The target is the cellobiose-specific IIA component of the PTS system from an unclassified Spiroplasma.

Target sequence: MDWEAISFGIITSTASAKSNAFKAIEAAKSKDFNLSNSLIETAKSELSSARKFHMDVVAKEANKEKVEYSVLYIHAEDSLTSAEVIIQLSVQIIDIWKDKK

Starting nanobody (VHH), numbered sequentially along the chain: DVQLQESGGGSVQAGGSLTLSCTASGLIFSNNIMGWYRQAPGKERELIATILSEDMKIYKDSVQGRFIITRDNTGDNTKSTVTLQMNRLKPEDTAVYYCNTIEPRTAKRTWGQGTRVTVSS

This is the structural model for those sequences.
Amino acid sequence: MDWEAISFGIITSTASAKSNAFKAIEAAKSKDFNLSNSLIETAKSELSSARKFHMDVVAKEANKEKVEYSVLYIHAEDSLTSAEVIIQLSVQIIDIWKDKK
Amino acid sequence: DVQLQESGGGSVQAGGSLTLSCTASGLIFSNNIMGWYRQAPGKERELIATILSEDMKIYKDSVQGRFIITRDNTGDNTKSTVTLQMNRLKPEDTAVYYCNTIEPRTAKRTWGQGTRVTVSS
């Protein structure tokens, strides 16, 4: 398995998802809710793709091969969790801005 | 399909500088990972520098502070260029340098043909 490329892919996708979630908050603060919604949907799609790829790798490992873990891969895995939290909180923050008068 | 073309290699004396360039065409997404690897004769190919995102670059320790990786994407995302500015070159930097891209969703790599760098003492 190419654990470097797997780790880089997950890290890159989750970094992009986090960035888009923060940009969605900024758009909401400027009352551009169409852009905010589009950015959140992009962030969710990026995270969903990264999660699916991660699960496919885990399923492959469960079936046959000794895994050579690295600090890089561990960081890639924790990035999935932190991106989920950031997106969930970003949605709440955007909702607050939508309700603000 | 992604196609990679490297250029900028050559011979230079120790302490000199070179700039490597790699143009990727046929990209589907602008967030493909691009980076540089090198391989000296009889050695394994090793990561030199890669750009994971706008704010996230990784360098091999021995080139940190000497090499600078930068990236420029076209507006239509079909073409991307990554450059490696190599400063204060040492004989140990002599190698074939390979451009590499990684599709984040699949971890699929595409390799360039390589460009030779020779650093004379």

All structures and outcomes here come from computed predictions, and none is measured.

All told, the I33K/R105H variant is predicted to bind the target far more weakly than the starting parent sequence. It has no reliable pose. In the parent, binder Ile33 in CDR1 rests against target Phe8 and Thr12, while binder Arg105 in CDR3 only grazes target Phe53. A charge on the largely nonpolar Phe8 patch is the likelier problem, though the mutations are not tested separately.

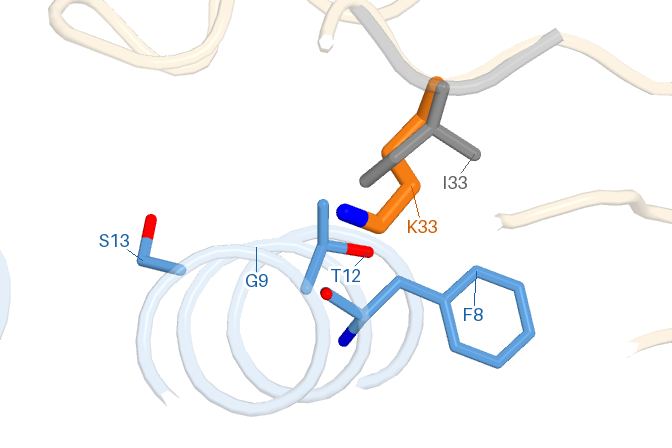
I33K overlaid on the parent pose near target Phe8, Gly9, Thr12 and Ser13, with the old side chain gray, the new one orange and target residues blue. Here and below, any dashes link polar atoms that lie close in one sampled model; the description keeps to bonds found in a majority of the models.

S53N is a probable wash for predicted binding. Serine and asparagine at this CDR2 position both just brush target Ala15, so the polar swap seems to add nothing. Binder Leu52 loses its backbone hydrogen bond to target Thr12, and binder Ile102 its contact with target Phe8, without evident cost. The parent sequence stays.

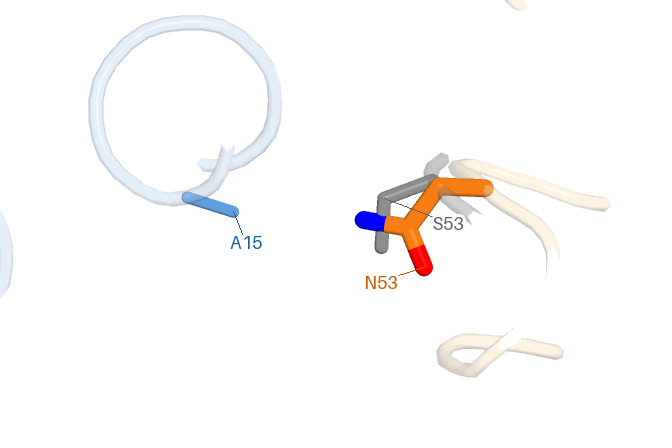
S53N beside target Ala15.

The binder with N31L/M56I is predicted to outbind the parent sequence. Binder Asn31 hardly reaches target Thr12, whereas Leu31 lies against target Ser16 and Glu46. Binder Met56 packs against target Ile11, while Ile56 only skims Ile11 and Ala15, and binder Arg109 comes off target Ala5. The added CDR1 packing plausibly outweighs these losses, but neither mutation is isolated. Both enter the parent sequence.

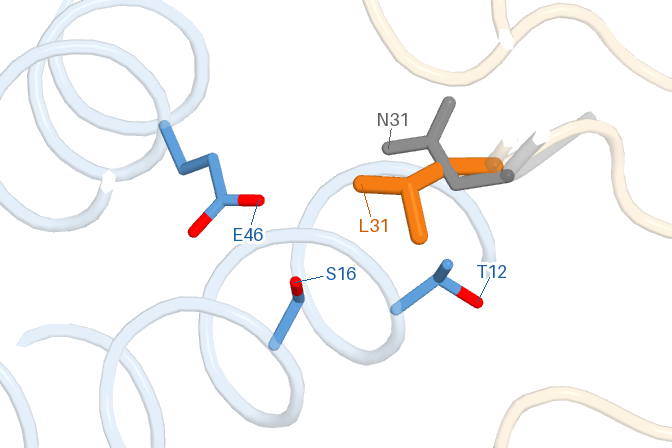
N31L with target Thr12, Ser16 and Glu46.

I33S/P104S/T106M on the binder: predicted binding is down against the parent sequence. The small Ser33 keeps only a trace of isoleucine's contact with target Phe8 and Thr12, and binder Leu31 leaves target Ser16. Binder Ser104 retains proline's contact with target Gly9, adding packing against Thr12 and a hydrogen bond to Ser13; position 106 stays marginal. The new polar contact apparently cannot repay the lost hydrophobic packing.

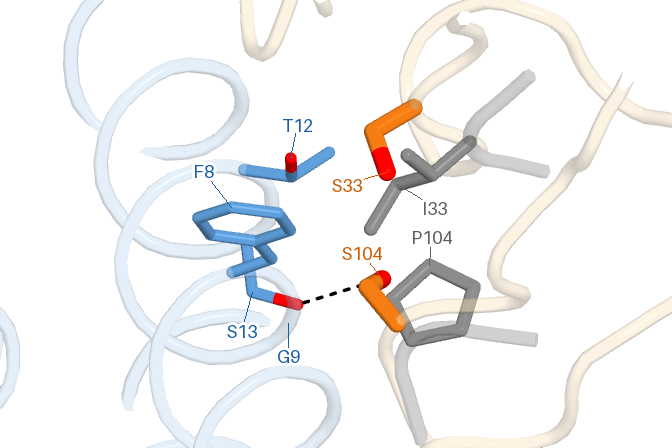
P104S and I33S with target Phe8, Gly9, Thr12 and Ser13.

Once L31V/T106N/R109W is introduced, the modelled interaction weakens sharply. No dependable pose emerges. In the parent, binder Arg109 forms salt bridges with target Asp2 and Glu4, which a neutral tryptophan cannot replace. Valine also has less reach than binder Leu31 toward target Ser16 and Glu46. Either loss could matter more than changing binder Thr106, which scarcely meets target Phe53.

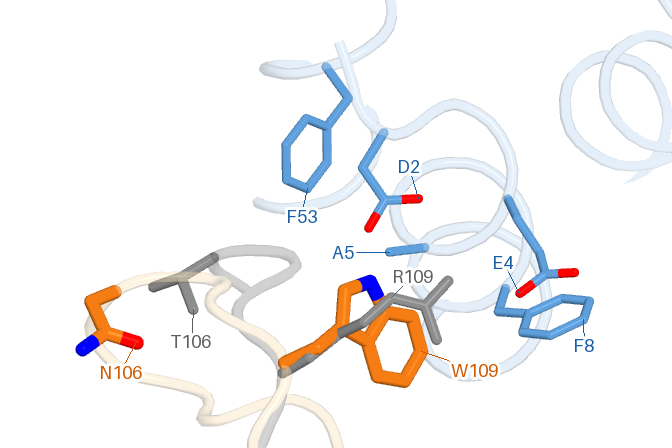
R109W and T106N overlaid on the parent pose, with target Asp2, Glu4, Ala5, Phe8 and Phe53.

Following L52F/I102V/R105A, the complex is predicted to be much less stable. Its geometry is uncertain, leaving only the parent's contacts as a guide. There, binder Leu52 covers target Phe8 and Ile11, binder Ile102 meets target Ala5 and Phe8, and binder Arg105 leans on target Ser49. Enlarging one neighbour of Phe8 while shrinking another may spoil the fit around the ring.

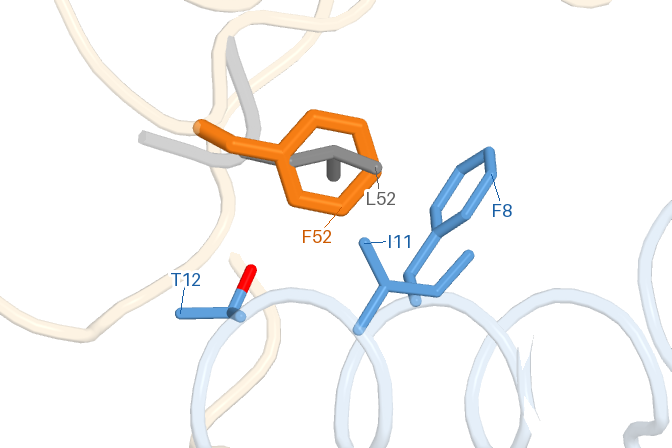
L52F overlaid on the parent pose, with target Phe8, Ile11 and Thr12.

All told, the L31Y/I58Y variant is expected to bind much more weakly than the parent sequence. It cannot be placed with confidence. Binder Leu31 ordinarily sits against target Ser16 and Glu46, and binder Ile58 against target Phe8. A bulky, rigid tyrosine may not fit at one or both of these aliphatic positions.

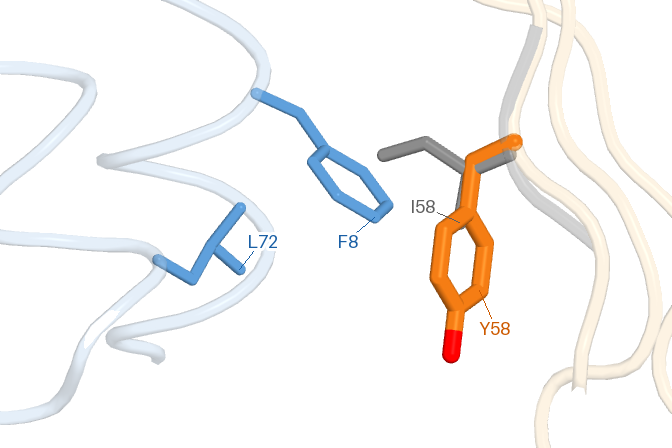
I58Y overlaid on the parent pose, with target Phe8 and Leu72.

I102L/A107I is a probable impairment, and a large one, in computed binding. The variant lacks a trustworthy pose. In the parent, binder Ala107 nestles among target Ala5, Ile6 and Phe53, and binder Ile102 contacts target Ala5 and Phe8. Both replacements are hydrophobic, which points to shape: isoleucine may crowd the alanine's space, or leucine may branch in the wrong place.

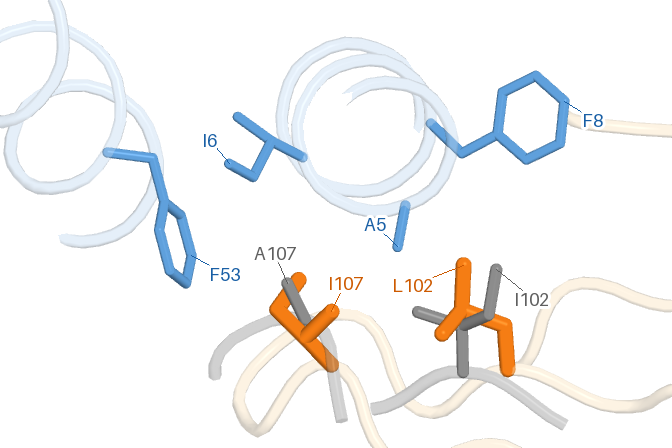
A107I and I102L with target Ala5, Ile6, Phe8 and Phe53.

The binder with E54D falls far short of the parent sequence in predicted binding. No convincing pose is found, although binder Glu54 has no steady target contact in this parent. Aspartate keeps the charge and is just one methylene shorter. The contacts do not explain this result.

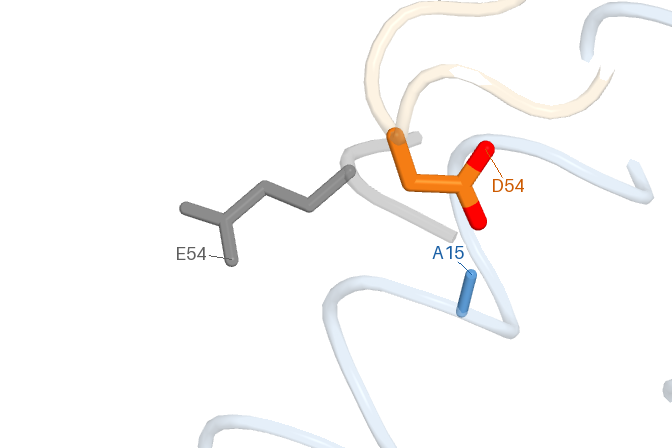
E54D near target Ala15.

L52I on the binder: modelled binding is down relative to the parent sequence. Isoleucine keeps leucine's contacts with target Phe8 and Ile11 and packs against Thr12, but the backbone hydrogen bond to Thr12 disappears. Branching next to the main chain may shift CDR2 enough to break that bond, even with hydrophobicity preserved.

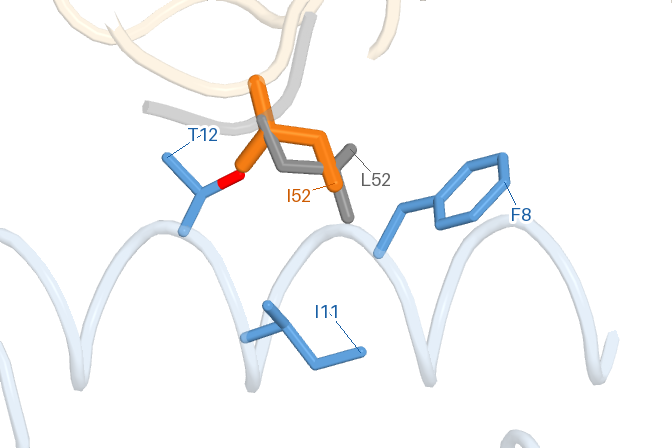
L52I with target Phe8, Ile11 and Thr12.

Once P104G/T106S/R109Q is introduced, the predicted interaction weakens greatly. The binder finds no well-defined position. Glutamine lacks the charge that pairs binder Arg109 with target Asp2 and Glu4, and glycine may loosen CDR3 where binder Pro104 rests on target Gly9. Binder Thr106 is peripheral, but the individual effects cannot be separated.

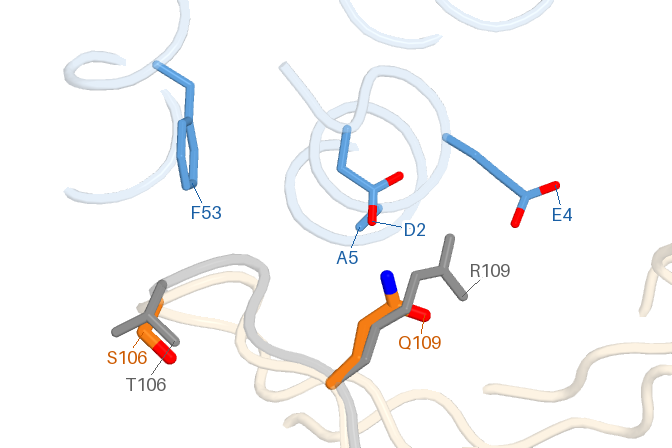
R109Q and T106S overlaid on the parent pose, with target Asp2, Glu4, Ala5 and Phe53.

Following F29S/S30R/P104Y, the complex is predicted to be more stable. Binder Ser30 has no lasting target contact, whereas Arg30 hydrogen-bonds to target Ser16 and forms a salt bridge with Glu46. Binder Tyr104 lies against target Ser13, in place of proline's contact with Gly9. Binder Leu31 trades target Ser16 for Thr12, and position 29 remains off the interface. The new charge pair is a plausible contributor, though not isolated. All three mutations join the parent sequence.

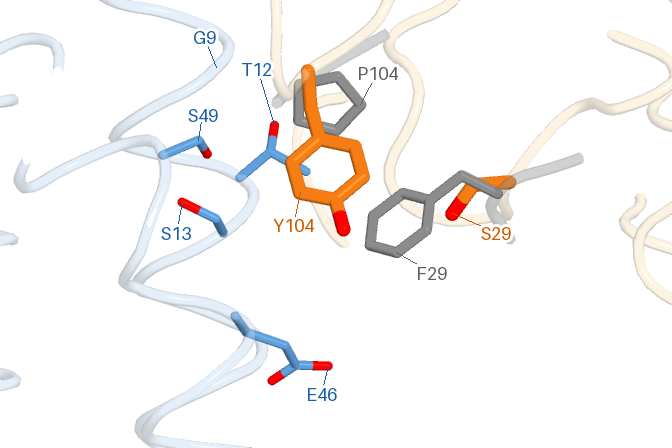
P104Y and F29S with target Gly9, Thr12, Ser13, Glu46 and Ser49.

All told, the Y104L/R105N/R109N variant is computed to bind far more weakly than the new parent sequence. Its pose is unresolved. The mutations replace binder Tyr104 and Arg105, which contact target Ser13 and Ser49 respectively, and remove the charge facing target Asp2 and Glu4. Every replacement of binder Arg109 tried accompanies a large drop, suggesting that its salt bridges matter, though other mutations are always present.

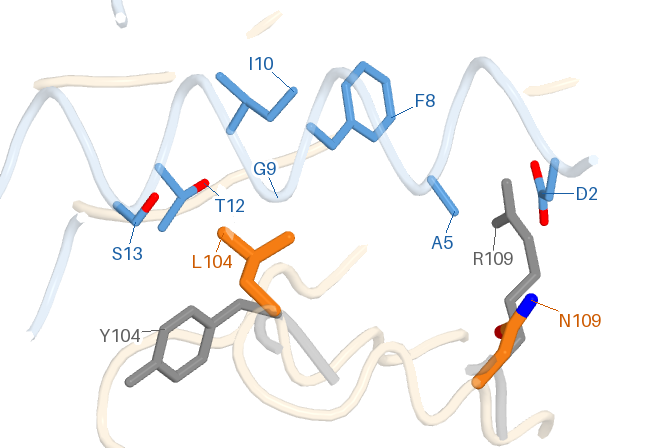
Y104L and R109N overlaid on the parent pose, with target residues including Asp2, Ala5, Gly9 and Ser13.

S53V is a probable improvement in predicted binding. Where binder Ser53 only grazes target Ala15, valine packs against Thr12, Ala15 and Ser16 and makes a backbone hydrogen bond to Thr12. Binder Leu31 regains target Ser16 and swaps its Thr12 packing for a backbone hydrogen bond, while binder Leu52 makes the opposite swap at Thr12. Since asparagine brings no gain at position 53, a compact nonpolar group seems better suited to these small target residues. Val53 is carried forward.

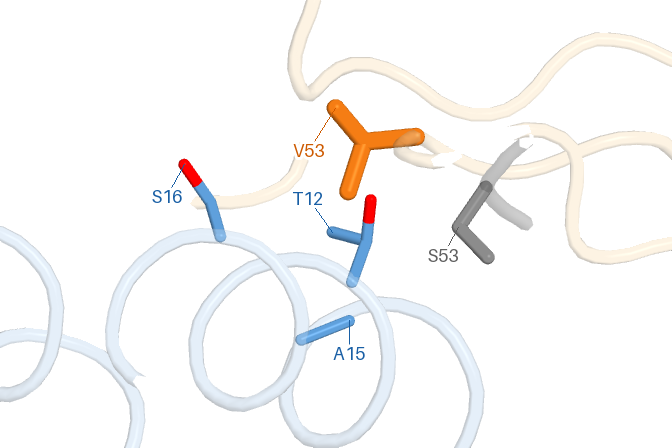
S53V with target Thr12, Ala15 and Ser16.

The binder with R30S/I102M is predicted to underperform the parent sequence by a wide margin. Binder Ser30 gives up arginine's bonds to target Ser16 and Glu46, and neighbouring Leu31 loses its hold on target Thr12, Ser16 and Glu46. Binder Met102 retains isoleucine's contacts with target Ala5 and Phe8. New contacts, from binder Tyr104 to target Glu46 and binder Leu47 to target Glu4, do not compensate. This suggests that Arg30 helps anchor CDR1, although methionine may also carry a cost.

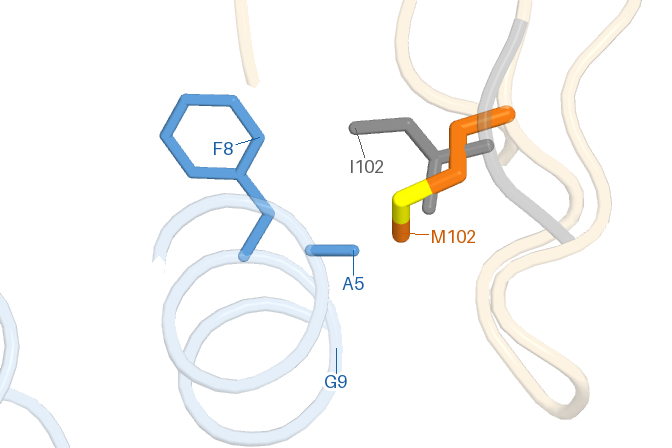
I102M with target Ala5, Phe8 and Gly9.

L31H/R105I on the binder: computed binding is far down against the parent sequence. Binder Leu31 packs against target Ser13, Ser16 and Glu46 and has a backbone hydrogen bond to Thr12, but histidine makes only glancing contacts. Binder Arg30 loses its hydrogen bond and salt bridge, and binder Leu52 leaves target Thr12. Binder Ile105 still meets target Ser49, so poor seating of the more polar histidine is the likelier cause.

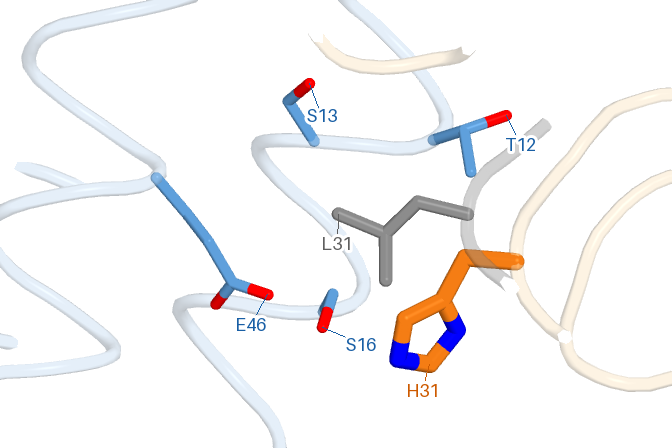
L31H with target Thr12, Ser13, Ser16 and Glu46.

Once L52D/V53S/R105D is introduced, the modelled interaction weakens severely. No credible pose remains. In the parent, binder Leu52 and Val53 together cover target Phe8, Ile11, Thr12, Ala15 and Ser16. Polar replacements probably forfeit that packing, and aspartate is costly to bury. R105D also reverses the binder's charge beside target Ser49.

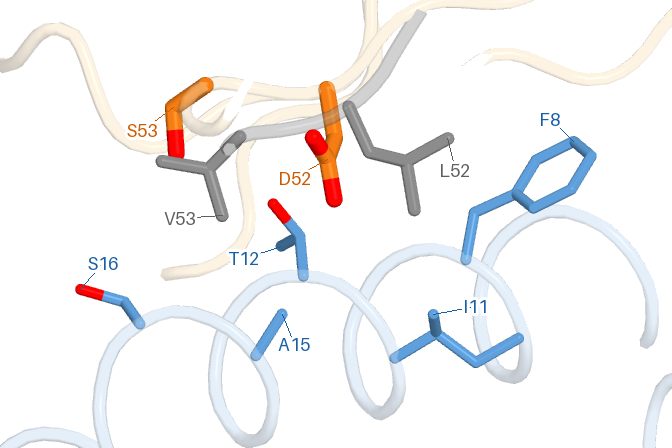
L52D and V53S overlaid on the parent pose, with target Phe8, Ile11, Thr12, Ala15 and Ser16.

Following I33M/V53I, the complex is expected to be far less stable. Binder Met33 keeps target Phe8 but loses Thr12. Binder Ile53 still touches target Thr12 and Ser16, without valine's Ala15 contact or backbone hydrogen bond. Binder Leu52 also leaves target Thr12, and binder Glu54 loses the packing it has in this parent against target Ala15 and Ser19. The extra bulk at position 53 may lift CDR2 off the helix, though Met33 could share the blame.

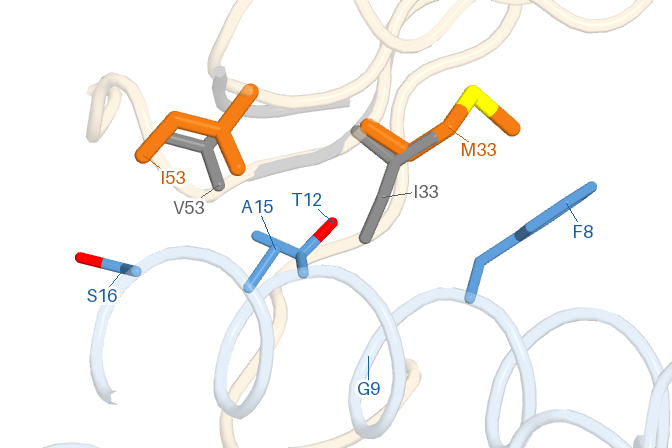
V53I and I33M with target Phe8, Gly9, Thr12, Ala15 and Ser16.

All told, the I33V/L52F variant is predicted to bind more weakly than the parent sequence. Both positions keep their target partners: Phe8 and Thr12 for Val33, and those plus Ile11 for Phe52. The losses lie nearby, in binder Val53's backbone hydrogen bond to target Thr12, binder Glu54's contact with target Ala15 and binder Ile58's with target Phe8. The resized side chains may be displacing their neighbours.

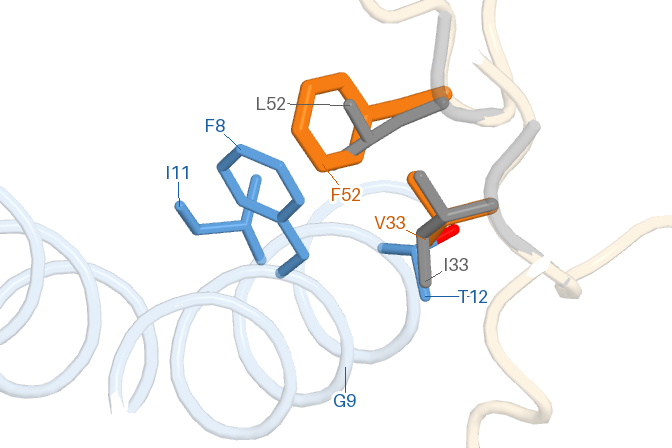
L52F and I33V with target Phe8, Gly9, Ile11 and Thr12.

The best design overall carries F29S/S30R/N31L/S53V/M56I/P104Y. It has a confidently modelled interface and is predicted to bind far better than the starting nanobody.

Final sequence: DVQLQESGGGSVQAGGSLTLSCTASGLISRLNIMGWYRQAPGKERELIATILVEDIKIYKDSVQGRFIITRDNTGDNTKSTVTLQMNRLKPEDTAVYYCNTIEYRTAKRTWGQGTRVTVSS

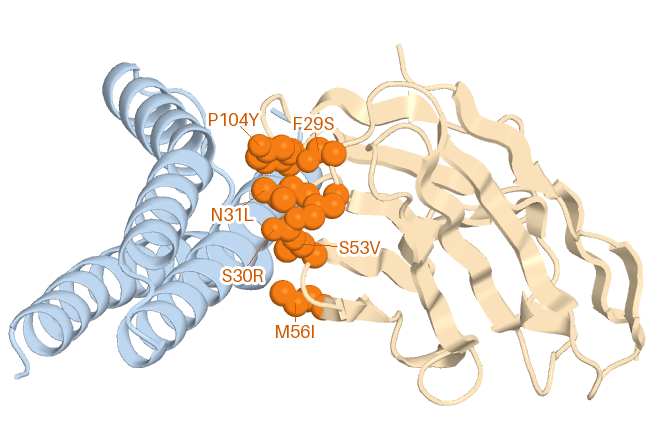
The whole final complex, with the target pale blue, the binder pale orange and side chains that differ from the start as orange spheres.

The predictions favor a closely fitted, mostly aliphatic surround for target Phe8, supplied by binder Ile33, Leu47, Thr50, Leu52, Ile58 and Ile102, with a small Ala107 against target Ala5, Ile6 and Phe53. Further along the helix, they favor binder Leu31 and a compact Val53, which pack around target Ser16 and make backbone hydrogen bonds to Thr12.

They also favor positive charge at both ends of this patch: binder Arg30 for target Glu46, and binder Arg109 for target Asp2 and Glu4. Binder Tyr37, Glu54, Tyr104 and Arg105 complete the interface at target Glu4, Ser19, Ser13 and Ser49, respectively. Most of these preferences are inferred from combined mutations, and binder Tyr37, Leu47 and Thr50 are never varied.

The predictions disfavor polar or charged residues at binder positions 31, 33 and 52, loss of either salt-bridging arginine, and bulk beyond that of Leu52, Val53, Ile58 or Ala107. Even conservative swaps call for caution, since L52I and E54D each lower predicted binding on their own.